Scientist: How does a helical minibinder grip a surface where hydrophobic side chains sit among exposed backbone groups and polar loops? That is the problem at this site on the carbamoyl phosphate synthase small chain from Bacillales.

The target is: MQGYIVLENGDYFTGTLCTELNNPVYGEAVFFTGMTGYQEVVTDPSFHGQMVVFTYPLIGQYGWNAGDNESKSLQPQALIINTLEEEGDHYASETSLCSIAEANDVPVLTDVDTRSLVKVLRDNGDMQAVITTEPPKECSLEDQAPLAELMLIPDVSVQKKIKMNNDGPHIVLWDFGTKESIGNALVELGCAVTIMPWNSTFEEIQAEKPDGVVLSNGPGNPKQMQHLLSDIKQVAESYPVMGICLGHQLLALAHGAETEKLRFGHRGANQPVIDKETNCVYITSQNHSYVVKEESLNGTGFSVKFHNINDGSVEGLVHNARAVFTAQFHPEAHPGPTDSNGLFQQFLTVVAEGKEAALHA

The starting binder is: SYEEIMELYEEFKEALEEYNEKLKKGEPGLEELKEEMKEYLEESKEFMEKNYPEFDAEKADEMIENLGDPASMYVAMQFILEPL

Structure prediction before any mutation:
Amino acid sequence: MQGYIVLENGDYFTGTLCTELNNPVYGEAVFFTGMTGYQEVVTDPSFHGQMVVFTYPLIGQYGWNAGDNESKSLQPQALIINTLEEEGDHYASETSLCSIAEANDVPVLTDVDTRSLVKVLRDNGDMQAVITTEPPKECSLEDQAPLAELMLIPDVSVQKKIKMNNDGPHIVLWDFGTKESIGNALVELGCAVTIMPWNSTFEEIQAEKPDGVVLSNGPGNPKQMQHLLSDIKQVAESYPVMGICLGHQLLALAHGAETEKLRFGHRGANQPVIDKETNCVYITSQNHSYVVKEESLNGTGFSVKFHNINDGSVEGLVHNARAVFTAQFHPEAHPGPTDSNGLFQQFLTVVAEGKEAALHA
Amino acid sequence: SYEEIMELYEEFKEALEEYNEKLKKGEPGLEELKEEMKEYLEESKEFMEKNYPEFDAEKADEMIENLGDPASMYVAMQFILEPL
């Protein structure tokens, strides 16, 4: 069935819809630069509200595997692909990307000139779009609120706390739309994990008596969480804390820094960062539209630990006086290289040191 | 083939990973690993030159001439692989 992606600047691209489209679907068009791992990408809650354009032309060749999900649902509003490849490994019938997308009411537009579409997004920035079967020149997006104004996190956070018991340190995972791999990485390192809803207060987190706190990834503009910054600051003053992606941005805001939206996001498993102290270069997985403004860090107590090599953007922070550190990139990965600089292990070392200091005191 | 060029990229990433470990520990062998990464860059460039008519080999040569550290080497590799 013929369909279109129509961009807010009036440009449009023709393709083939895998399944029937009942109504136009709206979202922010972004592009992802990765050759594999599309299942992890399409279940990542950080894509909530967005349409994903895959830059790699062949998608679908690895099928669908229950163990590769980063959440319980497909998160993007739509998927835009050059060539849908459904040949490949033998998985159960009915487990193709197109079948899963149909079951979740997520349109897949294939046979699209994604190279040209990505060039438009790169040249003009990420922009609002619509998936439709109607004539492109009859479409208007003026009534669609910008993604930056939307409160997305309540849609993707747990409704009540979840406990994963273990014998090691107790970590609260503050859920702003967490990838499952974050909690799984902590459990595999021996942690007991309590996943807490996005709107938890400092007092509710304190009542769990954690040994440390991790602020998760999540979708959207971190400034939409302004009302939580006081609670985030109190947690950072009371516990060892690691912030990942959105959590990195929230910790910066809670300490008085500023964020800004990139013209187009960092999205792929090929994002190079440099550690400013060691000069080690890491190839990282990233999925974000916002960055911390480096010049806004004066007076916050944070120092920059990591920069993106390509654009110089802030990729990680260390607090000068508290056990708080952050990464804009995803050390849990999926897709891409996992924790190559050992951030999860570094966090747990700091947590263990804090427990020893408390016993000694 | 595509598999051949991706093997070169994986070898490059492994060398970079080893470089980081030696750099953190203050161990010798950094120059040998830089030479190894440069070799993978040259081989990748030659592959792209032969197989992709739109590949800008002159720009790639310019980037390779100015290599001094693994950061610049990875940026060059990203450029070389971009037509894929």
């Amino acid at each position: 069935m013929q369909g279109y992606i129509v961009l807010e600047n009036g440009d449009y691209f023709t393709g083939t819809l895998c399944t029937e489209l009942n109504n136009p679907v709206y979202g922010e068009a972004v592009f992802f630069t990765g050759m594999t791992g599309y299942q992890e990408v399409v279940t990542d809650p950080s894509f909530h509200g967005q349409m994903v354009v895959f830059t790699y032309p062949l998608i679908g060749q690895y099928g669908w595997n229950a163990g590769d999900n980063e959440s319980k649902s497909l998160q993007p509003q739509a998927l835009i692909i050059n060539t849908l490849e459904e040949e490949g490994d033998h998985y159960a019938s009915e487990t193709s990307l197109c079948s899963i997308a149909e079951a979740n009411d997520v349109p897949v537009l294939t046979d699209v000139d994604t190279r040209s579409l990505v060039k438009v997004l790169r040249d003009n920035g990420d922009m609002q779009a619509v998936i439709t079967t109607e004539p492109p020149k009859e479409c208007s997006l003026e009534d669609q609120a910008p993604l930056a104004e939307l409160m997305l996190i309540p849609d993707v956070s747990v409704q009540k706390k979840i406990k994963m018991n273990n014998d090691g340190p107790h970590i609260v995972l503050w859920d702003f739309g967490t990838k499952e791999s974050i909690g799984n990485a902590l459990v595999e390192l021996g942690c007991a994990v309590t996943i807490m809803p996005w709107n938890s207060t400092f007092e509710e987190i304190q009542a769990e008596k954690p040994d440390g706190v991790v602020l998760s990834n999540g979708p959207g503009n971190p400034k939409q969480m302004q009302h939580l910054l006081s609670d985030i600051k109190q947690v950072a003053e009371s516990y060892p804390v690691m912030g990942i992606c959105l959590g990195h941005q929230l910790l910066a805001l809670a300490h008085g820094a500023e964020t800004e939206k990139l013209r187009f996001g960092h999205r792929g498993a090929n994002q190079p960062v440099i550690d400013k102290e060691t000069n080690c270069v890491y190839i990282t997985s990233q999925n974000h539209s916002y960055v911390v403004k480096e010049e806004s860090l004066n007076g916050t107590g944070f120092s920059v630990k990591f920069h993106n090599i390509n654009d110089g953007s802030v990729e990680g922070l260390v607090h000068n006086a508290r056990a708080v550190f952050t990464a804009q990139f995803h050390p849990e990965a999926h897709p891409g290289p996992t924790d190559s600089n050992g951030l999860f292990q570094q966090f747990l070392t700091v947590v263990a040191e804090g427990k020893e200091a408390a016993l000694h005191a | 083939s595509y598999e051949e060029i991706m093997e070169l990229y994986e070898e490059f990433k492994e060398a970079l990973e080893e470089y980081n470990e030696k750099l953190k520990k203050g161990e010798p062998g950094l120059e040998e690993l830089k030479e190894e990464m440069k070799e993978y860059l040259e081989e990748s460039k030659e592959f792209m030159e032969k197989n992709y008519p739109e590949f800008d080999a002159e720009k790639a040569d310019e980037m390779i001439e100015n290599l001094g550290d693994p950061a610049s080497m990875y940026v060059a590799m990203q450029f070389i692989l971009e037509p894929l």

Colleague: It has to cover the hydrophobic groups while leaving buried polar atoms with partners. All structures and outcomes here are predicted by a model, and none is measured.

Scientist: The first step makes Y2W and K13L in the binder's helix 1. What happens?

Colleague: The ranking is about level, so the parent sequence stays. Trp2 lies against the target's Tyr56, as Tyr2 does, and adds a hydrogen bond to it. Leu13 takes over Lys13's contact with target Ile283. With the same partners covered, the pair brings no net gain.

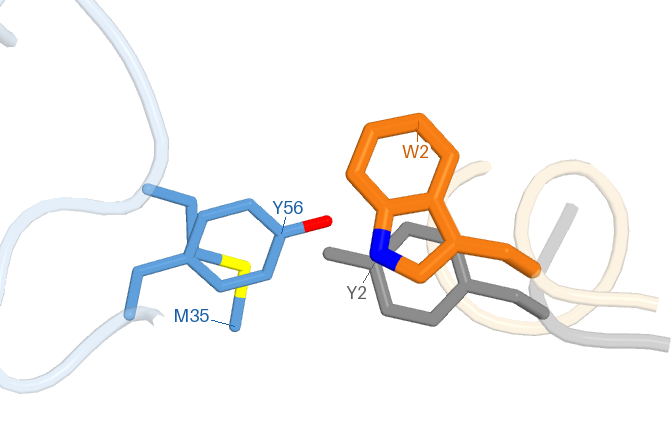
Y2W beside target Met35 and Tyr56, with the old side chain gray, the new one orange and target residues blue. Dashes in these pictures mark polar contacts in a single prediction; the text follows the consensus of the predictions, so the two can differ.

Scientist: What about E54D, in a binder loop?

Colleague: It ranks lower. The substitution shortens the side chain and keeps its charge. Neither version has a lasting contact with the target, so the contacts don't explain the drop.

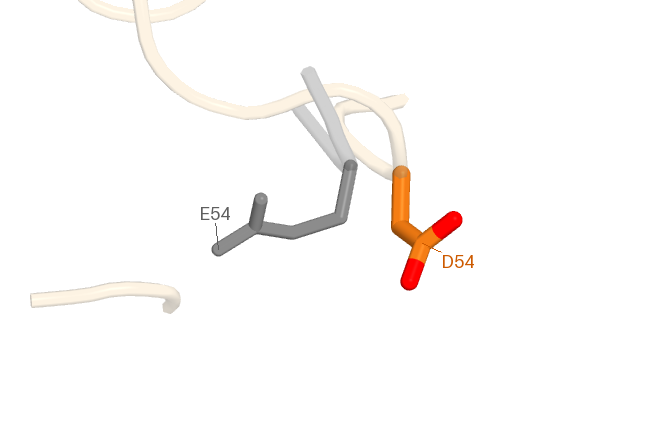
E54D, with no target residue near enough to be drawn.

Scientist: And L23S in helix 1, with P83E in helix 4?

Colleague: That pair ranks far lower. Pro83 only grazes target Arg115, whereas Glu83 makes a salt bridge and a backbone hydrogen bond with it. But the small, polar Ser23 gives up Leu23's packing against target Asn279 and Cys280. That loss may outweigh the new bonds, though neither substitution is tested alone.

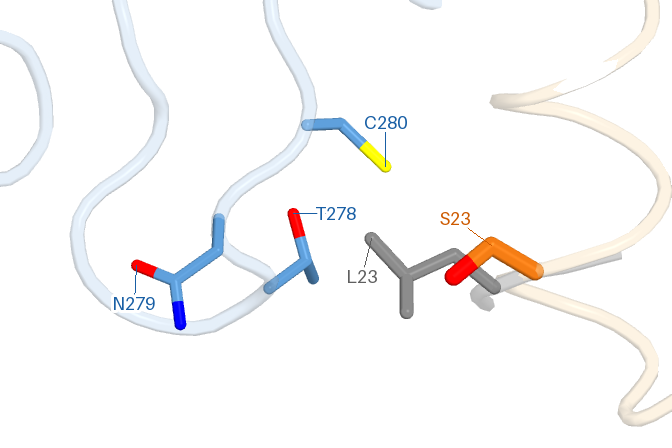
L23S near target Thr278, Asn279 and Cys280.

Scientist: How do K24E in helix 1 and Q78K in helix 4 fare?

Colleague: They rank far lower, and the binder cannot be placed reliably. In the parent sequence, Lys24 rests on target Cys280, while Gln78 touches target Pro272 and hydrogen bonds to Asn310 and the Asn270 backbone. An amide both donates and accepts hydrogen bonds, whereas lysine only donates. That could matter, but so could the charge reversal at position 24.

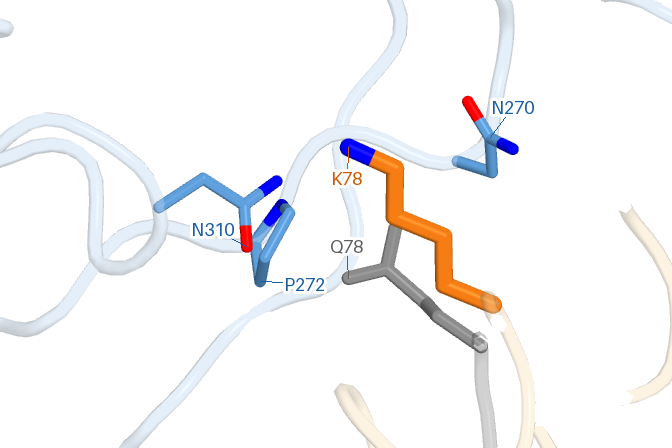
Q78K with target Asn270, Pro272 and Asn310.

Scientist: What comes of N20Y in helix 1, together with Q78M?

Colleague: A much lower ranking, with no trustworthy binding arrangement. The binder's Asn20 normally sits against target Cys280 and hydrogen bonds to the backbone of Val281, in a strand. This step removes two bonding amides at once, so their effects can't be separated.

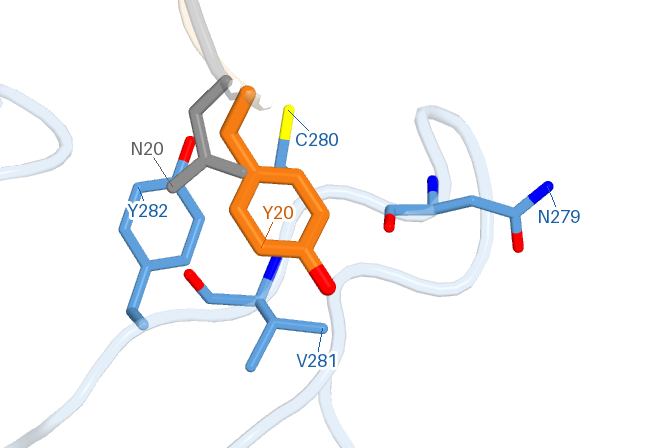
N20Y laid onto the parent's pose, by target Asn279, Cys280, Val281 and Tyr282.

Scientist: And N20L alone?

Colleague: It too ranks far lower, and its placement is uncertain. Leucine is close to asparagine in size, but its side chain cannot hydrogen bond. This suggests that the target's Val281 backbone needs a polar partner here.

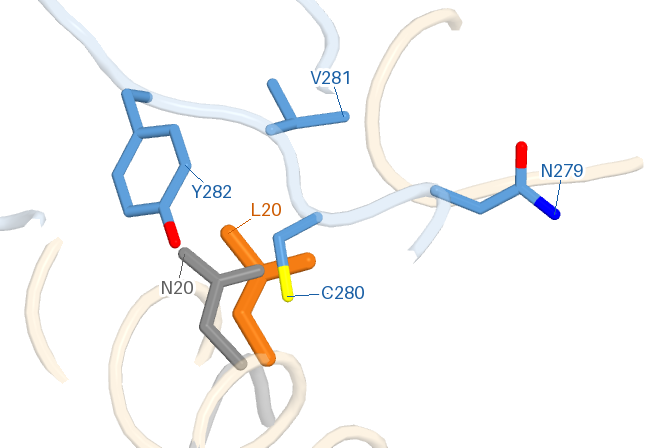
N20L laid onto the parent's pose, by target Asn279, Cys280, Val281 and Tyr282.

Scientist: The next step makes Y74A and P83G, both in helix 4. How does it compare?

Colleague: It ranks higher and becomes the parent sequence. Tyr74 hydrogen bonds to the target's Asn270 backbone and covers Pro272 and Ile283, while Ala74 merely brushes Pro272, Val281 and Ile283. Elsewhere, binder Tyr9 now meets target Ile283, and binder Val75 meets Ile309 and Asn310. Gly83 also gains a backbone hydrogen bond to target Arg115. Removing a bulky ring and a rigid proline may let the helices settle better, but the credit belongs to the pair.

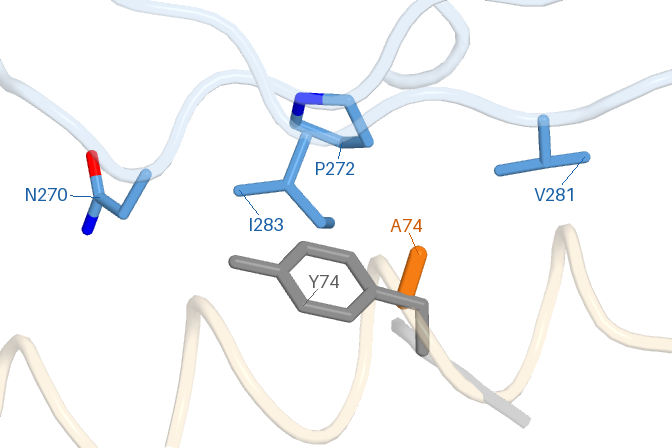
Y74A among target Asn270, Pro272, Val281 and Ile283.

Scientist: What does Y9F do in helix 1?

Colleague: This substitution ranks higher and is carried forward. Losing the hydroxyl costs a hydrogen bond to the target's Ala269 backbone, but the ring keeps its contact with Ile283 and now lies against Asn270 too. Perhaps that bond does not repay the cost of taking the hydroxyl out of water.

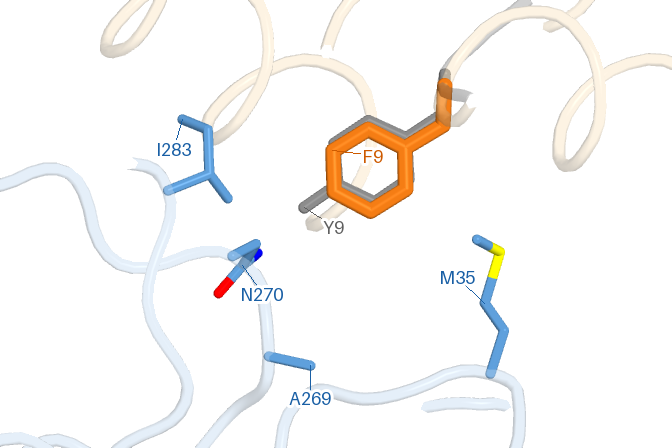
Y9F with target Met35, Ala269, Asn270 and Ile283.

Scientist: How about K24Y, with L84F at the binder's C-terminus?

Colleague: The ranking hardly moves, and neither is kept. Tyr24 loses Lys24's contact with target Cys280. Phe84 retains Leu84's packing against target Met35 and Tyr56 and its backbone bond to Arg115, and the larger ring also reaches Pro57. Binder Glu54 engages Arg115 as well, including through a salt bridge. Gains and losses may cancel.

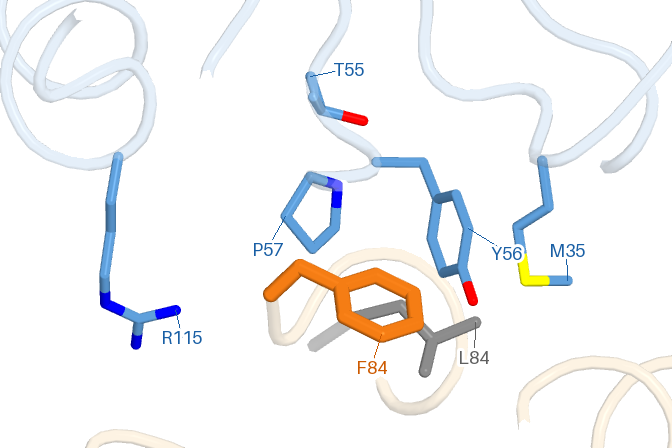
L84F near target Met35, Thr55, Tyr56, Pro57 and Arg115.

Scientist: Where does N20E land?

Colleague: Far lower than the parent sequence. Glu20 still touches target Cys280 and bonds to the Val281 backbone, and it adds packing against Val281. Binder Tyr52 gains target Arg115, but binder Leu23 loses Cys280 and Leu84 loses Tyr56. The longer, charged side chain may keep its hydrogen bond only by shifting the binder.

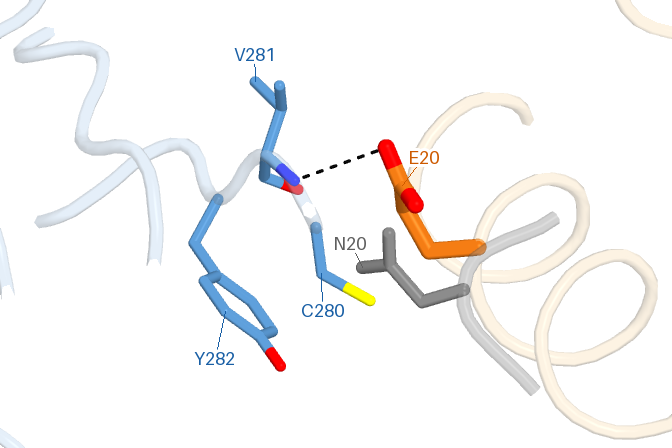
N20E beside target Cys280, Val281 and Tyr282.

Scientist: And P70A, in helix 4?

Colleague: It is essentially a tie, so Pro70 stays. Both residues rest against target Val281, which suggests that a small nonpolar side chain is enough there.

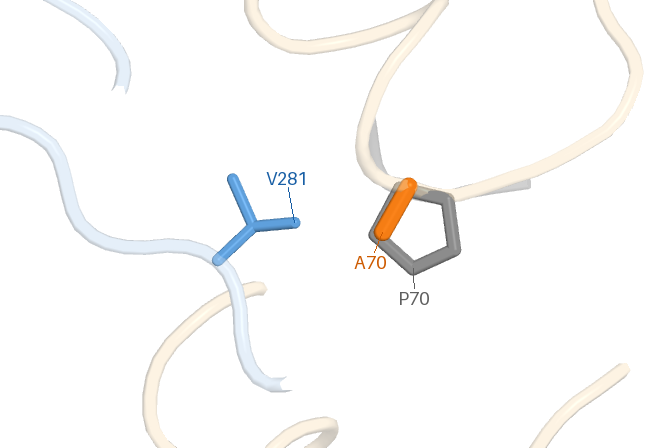
P70A next to target Val281.

Scientist: What is the effect of L16F, in helix 1?

Colleague: The design ranks much lower. Like Leu16, Phe16 covers target Val281 and Ile283. However, binder Phe9 loses Ile283, and Asn20 loses both its Cys280 contact and its bond to Val281. New contacts from binder Tyr2, Met6 and Tyr52 to target Pro57, Thr36 and Arg115, respectively, don't compensate. The larger ring probably pushes its neighbours off the strand.

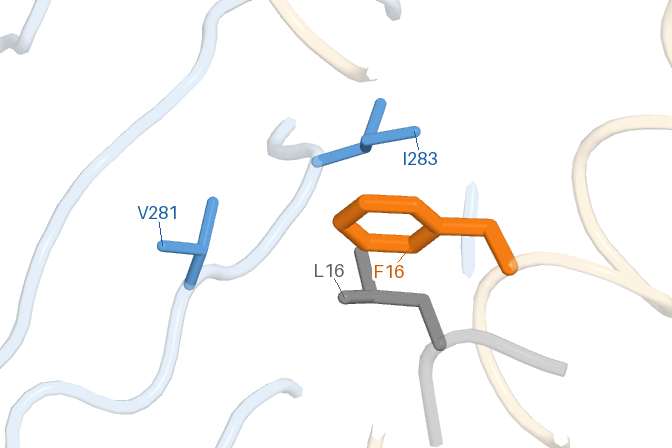
L16F against target Val281 and Ile283.

Scientist: Suppose A74Y is combined with Q78K?

Colleague: That ranks far lower, with no dependable pose. It restores the bulky ring and replaces Gln78, which in this parent touches target Asn270 and Pro272 and bonds to Asn310. Tyr74 is compatible with a defined pose in the starting design, whereas both Lys78 variants lack one. Suspicion therefore falls on lysine, though it is never isolated.

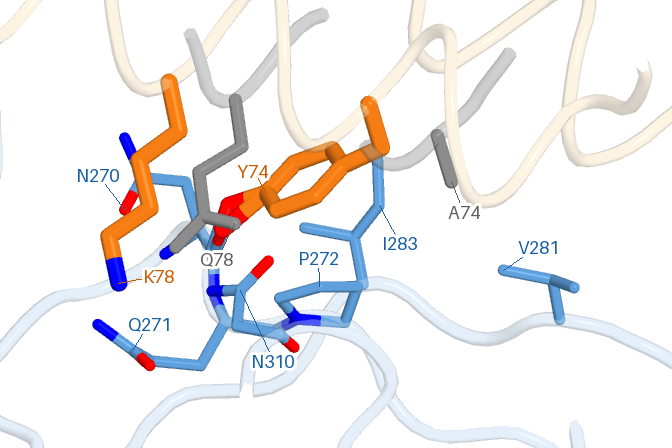
A74Y and Q78K laid onto the parent's pose, with target Asn270, Gln271, Pro272, Val281, Ile283 and Asn310.

Scientist: And N20W with E54Y?

Colleague: This step also ranks far lower and leaves the binder's position unresolved. Glu54 only skims target Arg115, while Asn20 fits against Cys280 and the Val281 backbone. Tryptophan plausibly spoils that fit, but E54Y may contribute, since even E54D ranks lower.

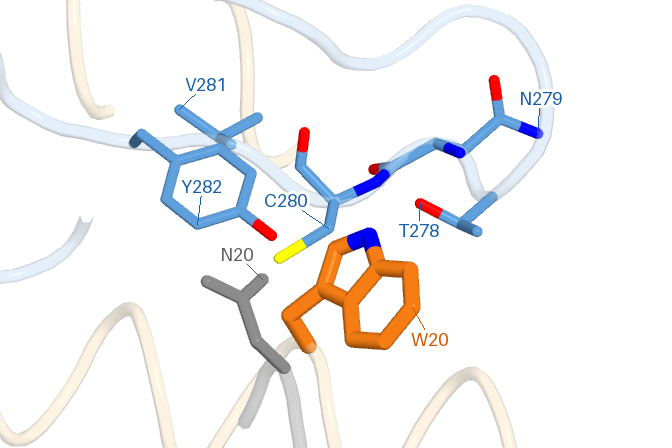
N20W laid onto the parent's pose, by target Thr278, Asn279, Cys280, Val281 and Tyr282.

Scientist: Which design is best overall?

Colleague: The one carrying Y9F, Y74A and P83G. It ranks far higher than the start, and its interface is predicted with confidence.

Its sequence is: SYEEIMELFEEFKEALEEYNEKLKKGEPGLEELKEEMKEYLEESKEFMEKNYPEFDAEKADEMIENLGDPASMAVAMQFILEGL

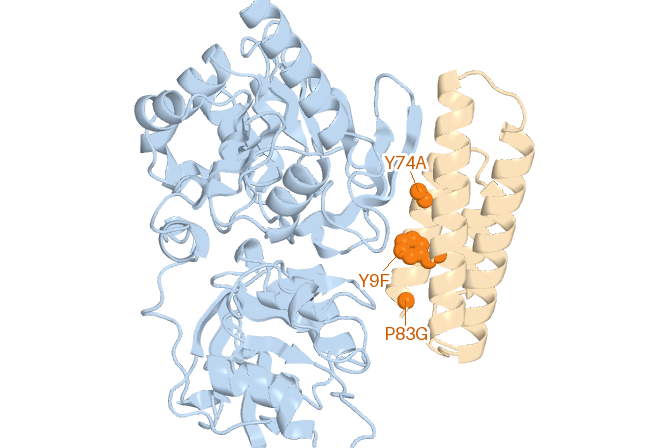
The final complex, with the target pale blue, the binder pale orange and side chains that differ from the start as orange spheres.

Scientist: So what does this target want from a binder?

Colleague: The predictions favor a close fit of helix 1 along the target strand from Cys280 to Ile283. That means a ring without a hydroxyl at binder position 9, leucine rather than phenylalanine at 16, and a short, neutral amide at 20 to bond with the strand's backbone. Binder Leu23 and Lys24 cover Cys280.

On helix 4, they favor small residues at 74 and 83, taken together, with Gln78 bonding to target Asn310 and binder Ala71 and Val75 against Ile309. Binder Tyr2, Met6, Leu81 and Leu84 cover the target's Met35 and Tyr56 patch.

They argue against hydrophobic, bulky or acidic replacements for Asn20 and against shortening Glu54. Less certainly, they disfavor serine at 23 and lysine at 78. An added hydrogen bond or salt bridge is no assurance of better predicted binding, especially when packing is lost elsewhere.